Researcher: A site that mixes greasy side chains with charged and polar ones poses a chemical problem: a binder must cover the first kind without leaving the others short of hydrogen bonds. The target here is a bacterial rhodanese-related sulfurtransferase, and the binder is a nanobody, numbered sequentially rather than by an antibody scheme.

Target: MYLLAMVMKQITVDIFEWLQNWYKKQCDGDWEHLYGIKIENIDNPGWSVSVDLIDTALTNRAFEKIQYDHGDDNWLICQVKDNKFEGAGDSDKLVEILSMFKQWVDNS

Starting nanobody: EVQLVESGGGLVQPGRSLTLSCAASGFNLVYRPVGWYRQAPGKQRELVAAIVSKEPHVADSVKGRFTISRDNAKNSIYLQMNSLRPEDTALYYCAALRFYTNSAYWGQGTQVTVSS

This is the structural model for those sequences.
């Protein structure tokens, strides 16, 4: 197993713990009553992820839109619009979407 | 089809420079951890440089001589290699993380040979 792949695997394995901790950091007594994270299936089939960014450190932070479509089993869109991170993709893309959010947060 | 394709290798004299390129197709490199590895004959493949988050990282053996960069508009990554030495002779591979697996997408490699 190559060193880069091992390091990248550790990052991927922790994605839900990372998301849980990010959410917890946004909770200040007010934010969590109005805003949050939404993960749901869509009928393509696939995944949709929405993360509210208003009143977080990510408000107005630039995101380079990701969009590609290589057929029903390989497509992805990730963007920031209206103070929301929005990701959608085919049925294999949930971890990809969440990982894109994490990488954007960590790269700012 | 998902692909990484390296180019830019060759035969150069010690002290010279080369730039390696790696282009991705079938997926996007934006925000994706990427890196360059190398393997000399009879040796294990070793990490040369990576972009895992914001700041680039390079191996100690090439620090100050090699620079990794990413051009999202071209869906490509680069390795600038300066002050090349004979011990830098190796097959150089581009890699990109597959987030939900214990693996990476790999290119076929491009040969760099540094000799007098």
């Amino acid at each position: 197993m190559y060193l880069l792949a091992m390091v990248m695997k550790q990052i991927t394995v922790d994605i839900f713990e990372w998301l849980q901790n990010w959410y917890k950091k946004q909770c200040d007594g007010d934010w969590e009553h109005l805003y949050g994270i939404k993960i749901e299936n869509i009928d393509n089939p696939g995944w949709s992820v929405s993360v509210d960014l208003i009143d977080t450190a990510l408000t107005n932070r630039a995101f380079e839109k990701i969009q590609y479509d290589h057929g029903d089993d390989n497509w992805l869109i990730c963007q920031v619009k209206d103070n929301k991170f929005e990701g959608a993709g085919d049925s294999d893309k949930l971890v990809e979407i969440l990982s894109m959010f994490k990488q954007w947060v960590d790269n700012s | 089809e998902v692909q990484l394709v390296e180019s830019g290798g060759g035969l150069v004299q010690p002290g010279r420079s080369l730039t390696l390129s790696c282009a991705a197709s079938g997926f996007n490199l934006v925000y994706r951890p990427v890196g360059w590895y190398r393997q000399a004959p009879g040796k294990q493949r070793e990490l040369v440089a990576a972009i895992v988050s914001k700041e680039p990282h390079v191996a100690d053996s090439v620090k100050g001589r090699f620079t990794i960069s990413r051009d999202n508009a071209k869906n490509s990554i680069y390795l600038q290699m300066n002050s090349l030495r004979p011990e830098d002779t190796a097959l150089y591979y581009c890699a990109a993380l597959r987030f939900y697996t214990n693996s990476a997408y790999w290119g076929q490699g491009t040969q760099v040979t540094v000799s007098s």

Modeller: All structures and binding changes here are computed by a predictive model, not measured. Each candidate is compared with the best design so far, the template. The starting template has no reliable placement on the target.

Researcher: State how N102T, in the binder's CDR3 loop, alters the interaction.

Modeller: The predicted interaction is diminished. An amide gives way to a branched alcohol, but neither version docks convincingly, so contacts cannot explain the loss.

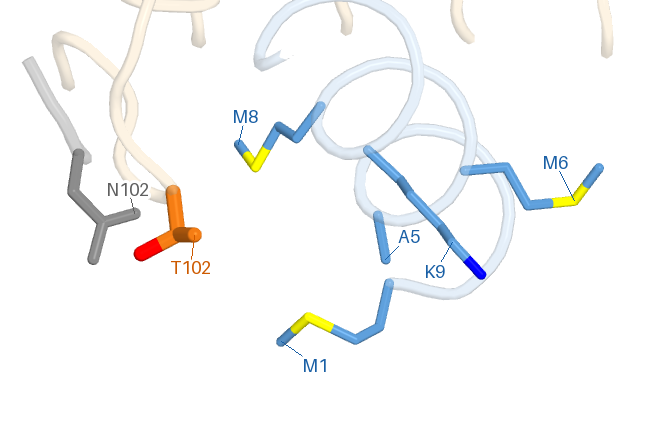
N102T with target Met1, Met8 and Lys9; close-ups show the old side chain gray, the new one orange and target residues blue. Dashes in these pictures mark polar contacts in a single prediction; only those that persist from model to model count as bonds in the text.

Researcher: Up, down, or flat: binding after F27N in CDR1?

Modeller: Down, by prediction. Losing an aromatic ring may weaken the loop's internal support, though placement is uncertain before and after.

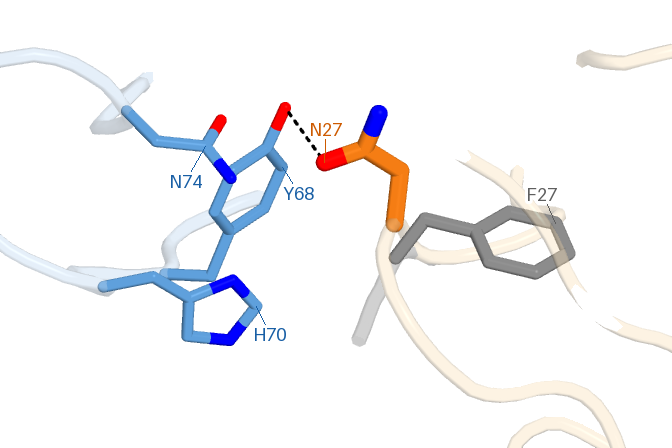
F27N with target Tyr68, His70 and Asn74.

Researcher: How does S53N in CDR2 look for binding?

Modeller: Unremarkable, with predicted binding about unchanged. This candidate can be placed, but Asn53 only grazes target Gln10, Gln103, Asp106 and Asn107. The template keeps Ser53.

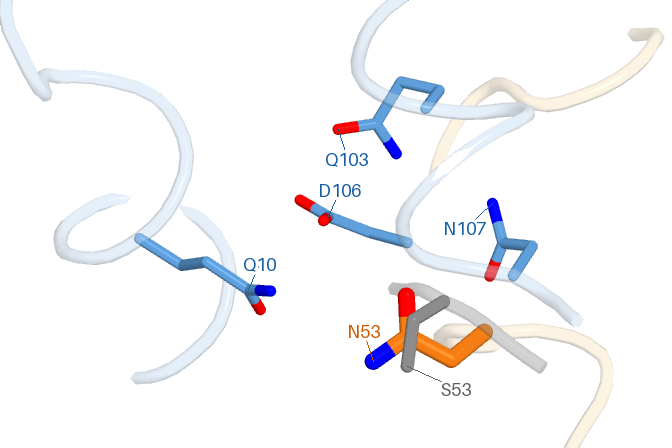
S53N with target Gln10, Gln103, Asp106 and Asn107.

Researcher: Should I prioritize Y31H in CDR1?

Modeller: No; expected binding falls. Histidine offers a smaller, more polar ring, but there are no dependable contacts to compare.

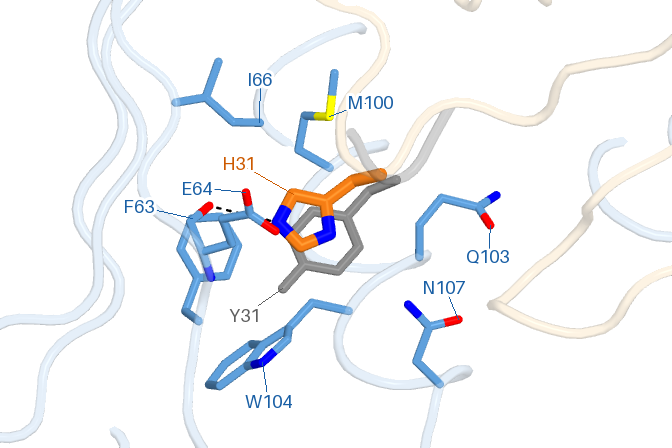
Y31H with target Phe63, Glu64 and Trp104.

Researcher: How does K54F in CDR2 alter the interaction?

Modeller: The modelled interaction weakens. A bulky ring replaces a flexible, charged chain; with both complexes uncertain, the cause stays open.

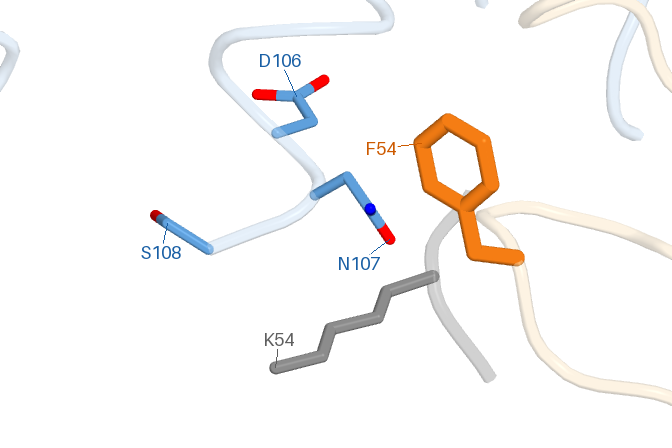
K54F with target Asp106, Asn107 and Ser108.

Researcher: Is binding up, down, or flat after F99T in CDR3?

Modeller: Down, in the prediction. Threonine gives up much nonpolar surface, but neither structure is reliable enough to reveal a lost contact.

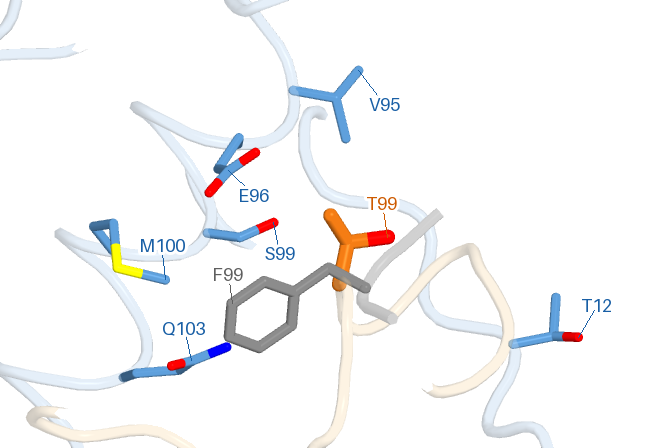
F99T with target Glu96, Ser99, Met100 and Gln103.

Researcher: How does N102P in CDR3 look?

Modeller: Poor; predicted binding deteriorates. Proline and threonine both restrict the backbone more than asparagine, which may not suit this loop. No trustworthy placement confirms that.

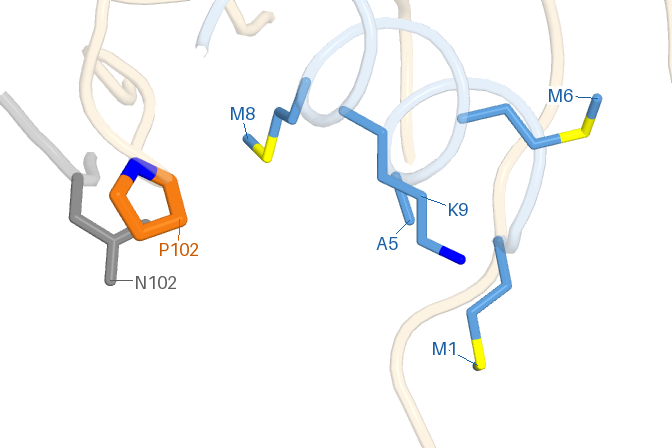
N102P with target Met1, Met8 and Lys9.

Researcher: Does R32S in CDR1 deserve priority?

Modeller: No; computed binding falls. A long, positive side chain is removed, though the docking remains too uncertain to explain the effect. The starting design is still the template.

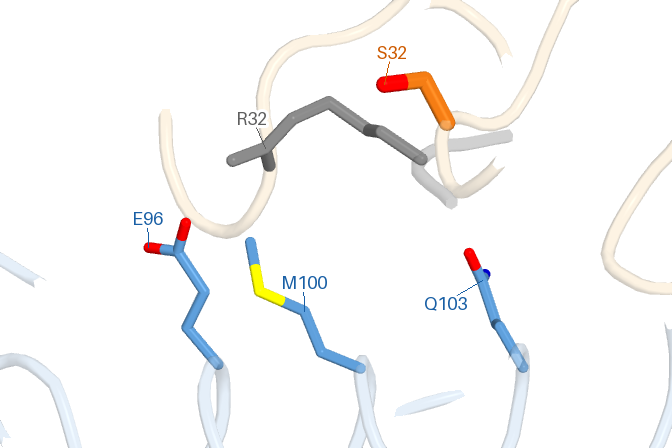
R32S with target Glu96, Met100 and Gln103.

Researcher: State how N28S in CDR1 alters the interaction.

Modeller: The predicted interaction is greatly enhanced. The previously unsettled nanobody takes a defined position, with Ser28 against Tyr68 on a target strand. The shorter side chain may fit better beside that ring, or favor a suitable loop shape. This becomes the template.

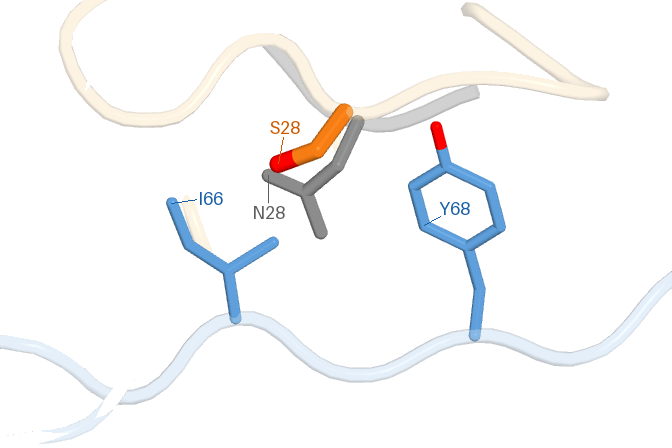
N28S with target Ile66 and Tyr68.

Researcher: Up, down, or flat after K54G in CDR2?

Modeller: Up, as modelled. Both lysine and glycine hydrogen-bond through their backbone to target Asn107, and binder Tyr31 now rests against that residue too. Since phenylalanine fares worse here, albeit on the starting template, low bulk or backbone freedom may be what helps. Gly54 is carried forward.

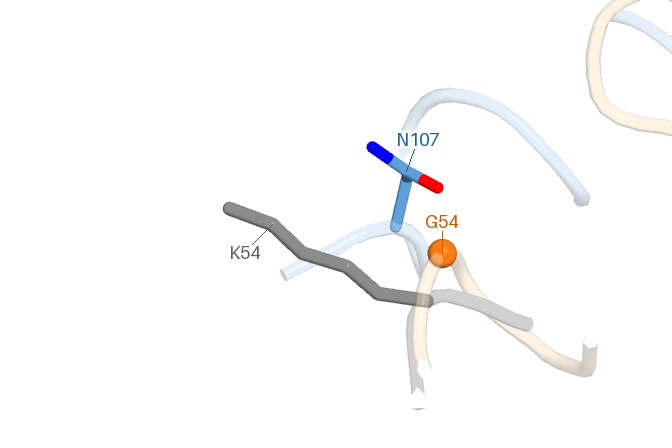
K54G with target Asn107.

Researcher: How does V34W in CDR1 look for binding?

Modeller: Poor; expected binding declines. Val34 brushes target Met8, whereas tryptophan finds no lasting contact. Binder Tyr31 gains packing with target Ile66 and Met100, and binder Trp106 with target Leu4. However, Tyr31 loses its backbone hydrogen bond to target Gln103 and its contact with Asn107, while binder Phe99 leaves target Met100. The large ring seems to displace its neighbors, and Val34 stays.

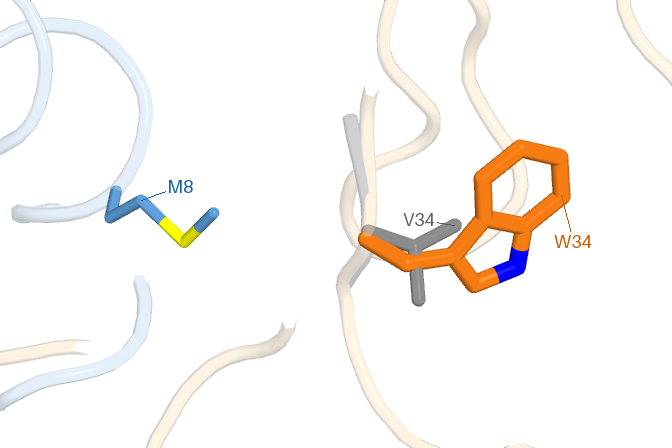
V34W with target Met8.

Researcher: Should I prioritize Y100T in CDR3?

Modeller: Yes; predicted binding rises. Both side chains lie against Val95 on a target helix, so the contacts alone do not explain the gain. Perhaps compact threonine meets that small hydrophobic group with less crowding. Thr100 joins the template.

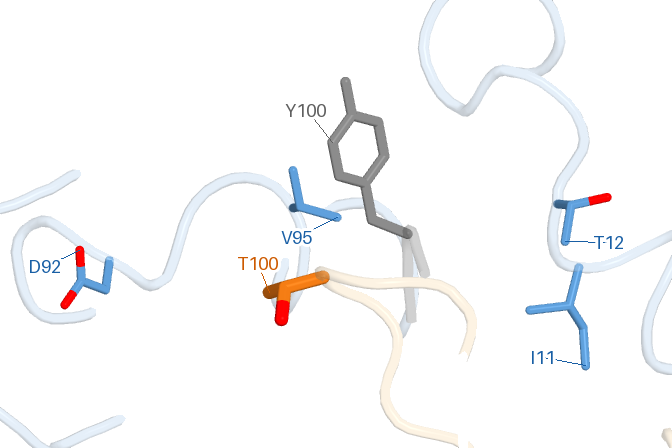
Y100T with target Ile11, Thr12, Asp92 and Val95.

Researcher: What does F99H in CDR3 do to the interaction?

Modeller: The predicted interaction is sharply diminished. Binder Phe99 lies across target Glu96, Ser99, Met100 and Gln103. Histidine keeps the first two, adds target Val95 and a hydrogen bond to Glu96, but loses Met100 and Gln103. Binder Ser53 also picks up target Asp106. The additions apparently cannot replace a larger, less polar ring along this helix. Phe99 stays.

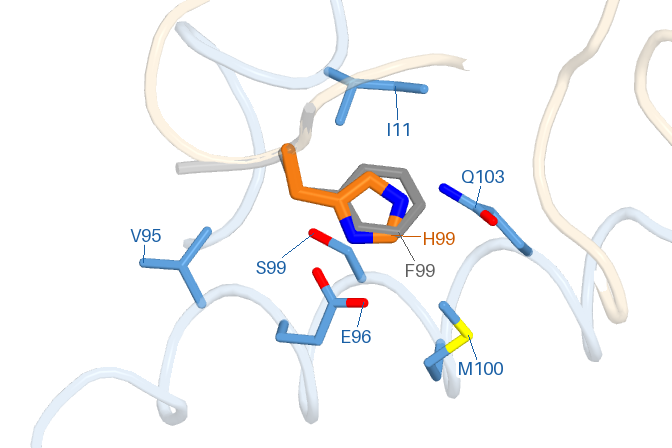
F99H with target Val95, Glu96, Ser99, Met100 and Gln103.

Researcher: Up, down, or flat: binding after V58Y in CDR2?

Modeller: Essentially flat, by prediction. Valine only skims target Met1, tyrosine has no consistent partner, and binder Asn102 loses contact with target Thr12. Position 58 appears peripheral, and the mutation is not kept.

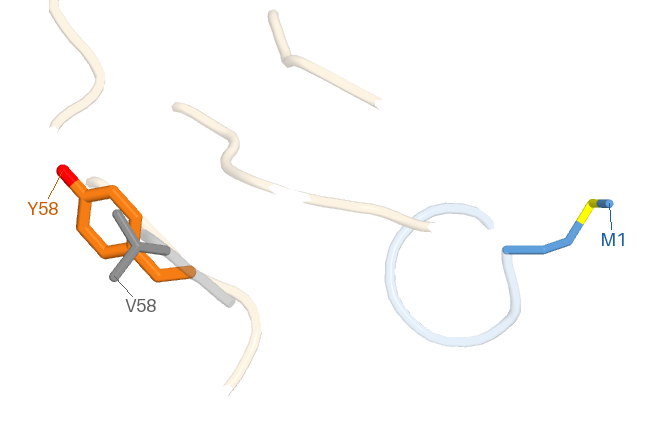
V58Y with target Met1.

Researcher: How does G26A in CDR1 look?

Modeller: Unremarkable; modelled binding hardly changes. The backbone hydrogen bond to target Asn74 persists, and the added methyl meets target His70 without evident benefit. The template keeps Gly26.

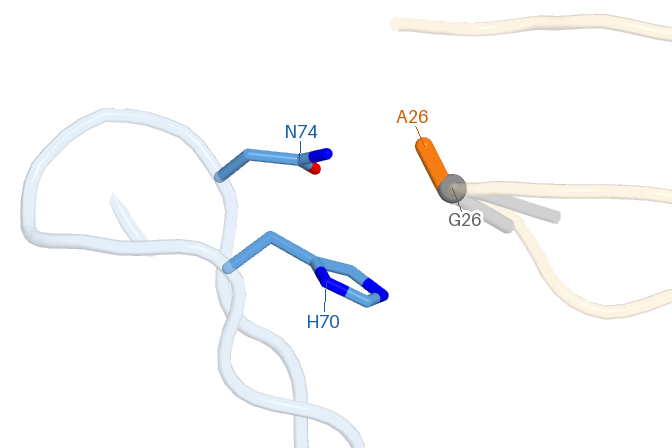
G26A with target His70 and Asn74.

Researcher: Should F99Y in CDR3 get priority?

Modeller: There is no particular reason; expected binding is about the same. Tyrosine retains target Glu96, Ser99 and Gln103, and loses Met100, which binder Tyr31 now reaches. Set beside threonine and histidine, this suggests a preference for a six-membered aromatic ring. The template is unchanged.

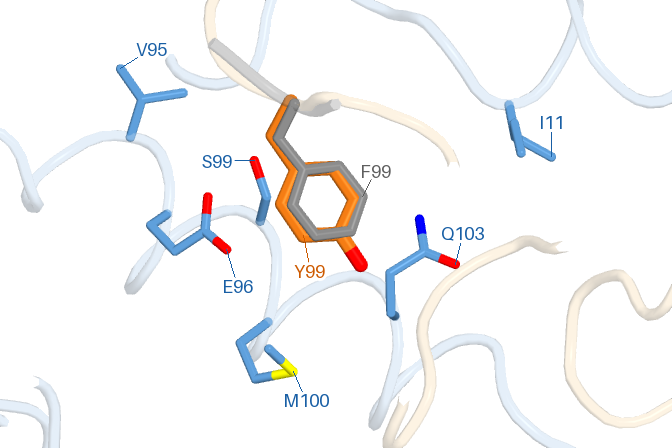
F99Y with target Glu96, Ser99, Met100 and Gln103.

Researcher: Which candidate is best overall?

Modeller: The one carrying N28S, K54G and Y100T. Its interface is confidently modelled, and its predicted binding is far better than the starting design's.

Its sequence: EVQLVESGGGLVQPGRSLTLSCAASGFSLVYRPVGWYRQAPGKQRELVAAIVSGEPHVADSVKGRFTISRDNAKNSIYLQMNSLRPEDTALYYCAALRFTTNSAYWGQGTQVTVSS

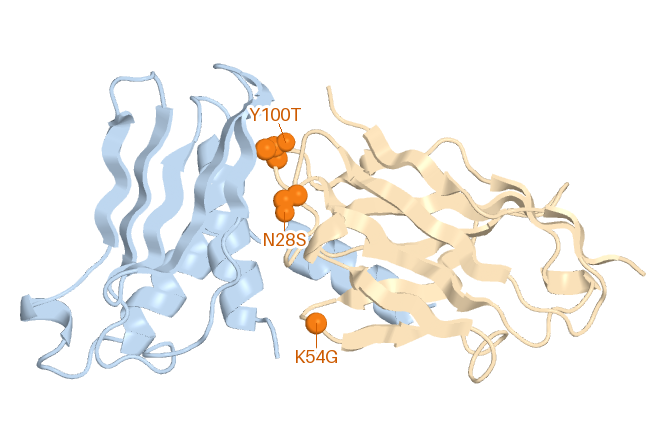
The whole final complex, with the target pale blue, the binder pale orange, and the side chains changed by N28S, K54G and Y100T as orange spheres.

Researcher: What does this target want from a binder?

Modeller: The predictions favor small residues at three binder positions: Ser28 against target Tyr68, Gly54 bonding through its backbone to target Asn107, and Thr100 against target Val95. They also favor two broad rings. Binder position 99 takes phenylalanine or tyrosine along the helix bearing target Glu96 and Gln103, while binder Tyr31 sits among target Phe63, Gln103, Trp104 and Asn107 and hydrogen-bonds to the Glu64 backbone.

Binder Arg32 forms a salt bridge with target Glu96, and binder Asn102 meets target Thr12, which may be why replacing them costs predicted binding. Binder Tyr37, Val52 and Leu97 cover the hydrophobic target residues Leu4, Val7, Met8 and Ile11, though no mutation tests those three positions.

The predictions disfavor smaller, more polar replacements for binder Phe27, Tyr31 and Phe99, bulky rings at 34 and 54, serine at 32, and threonine or proline at 102. An extra contact or hydrogen bond does not by itself improve predicted binding, especially when existing packing is lost in exchange.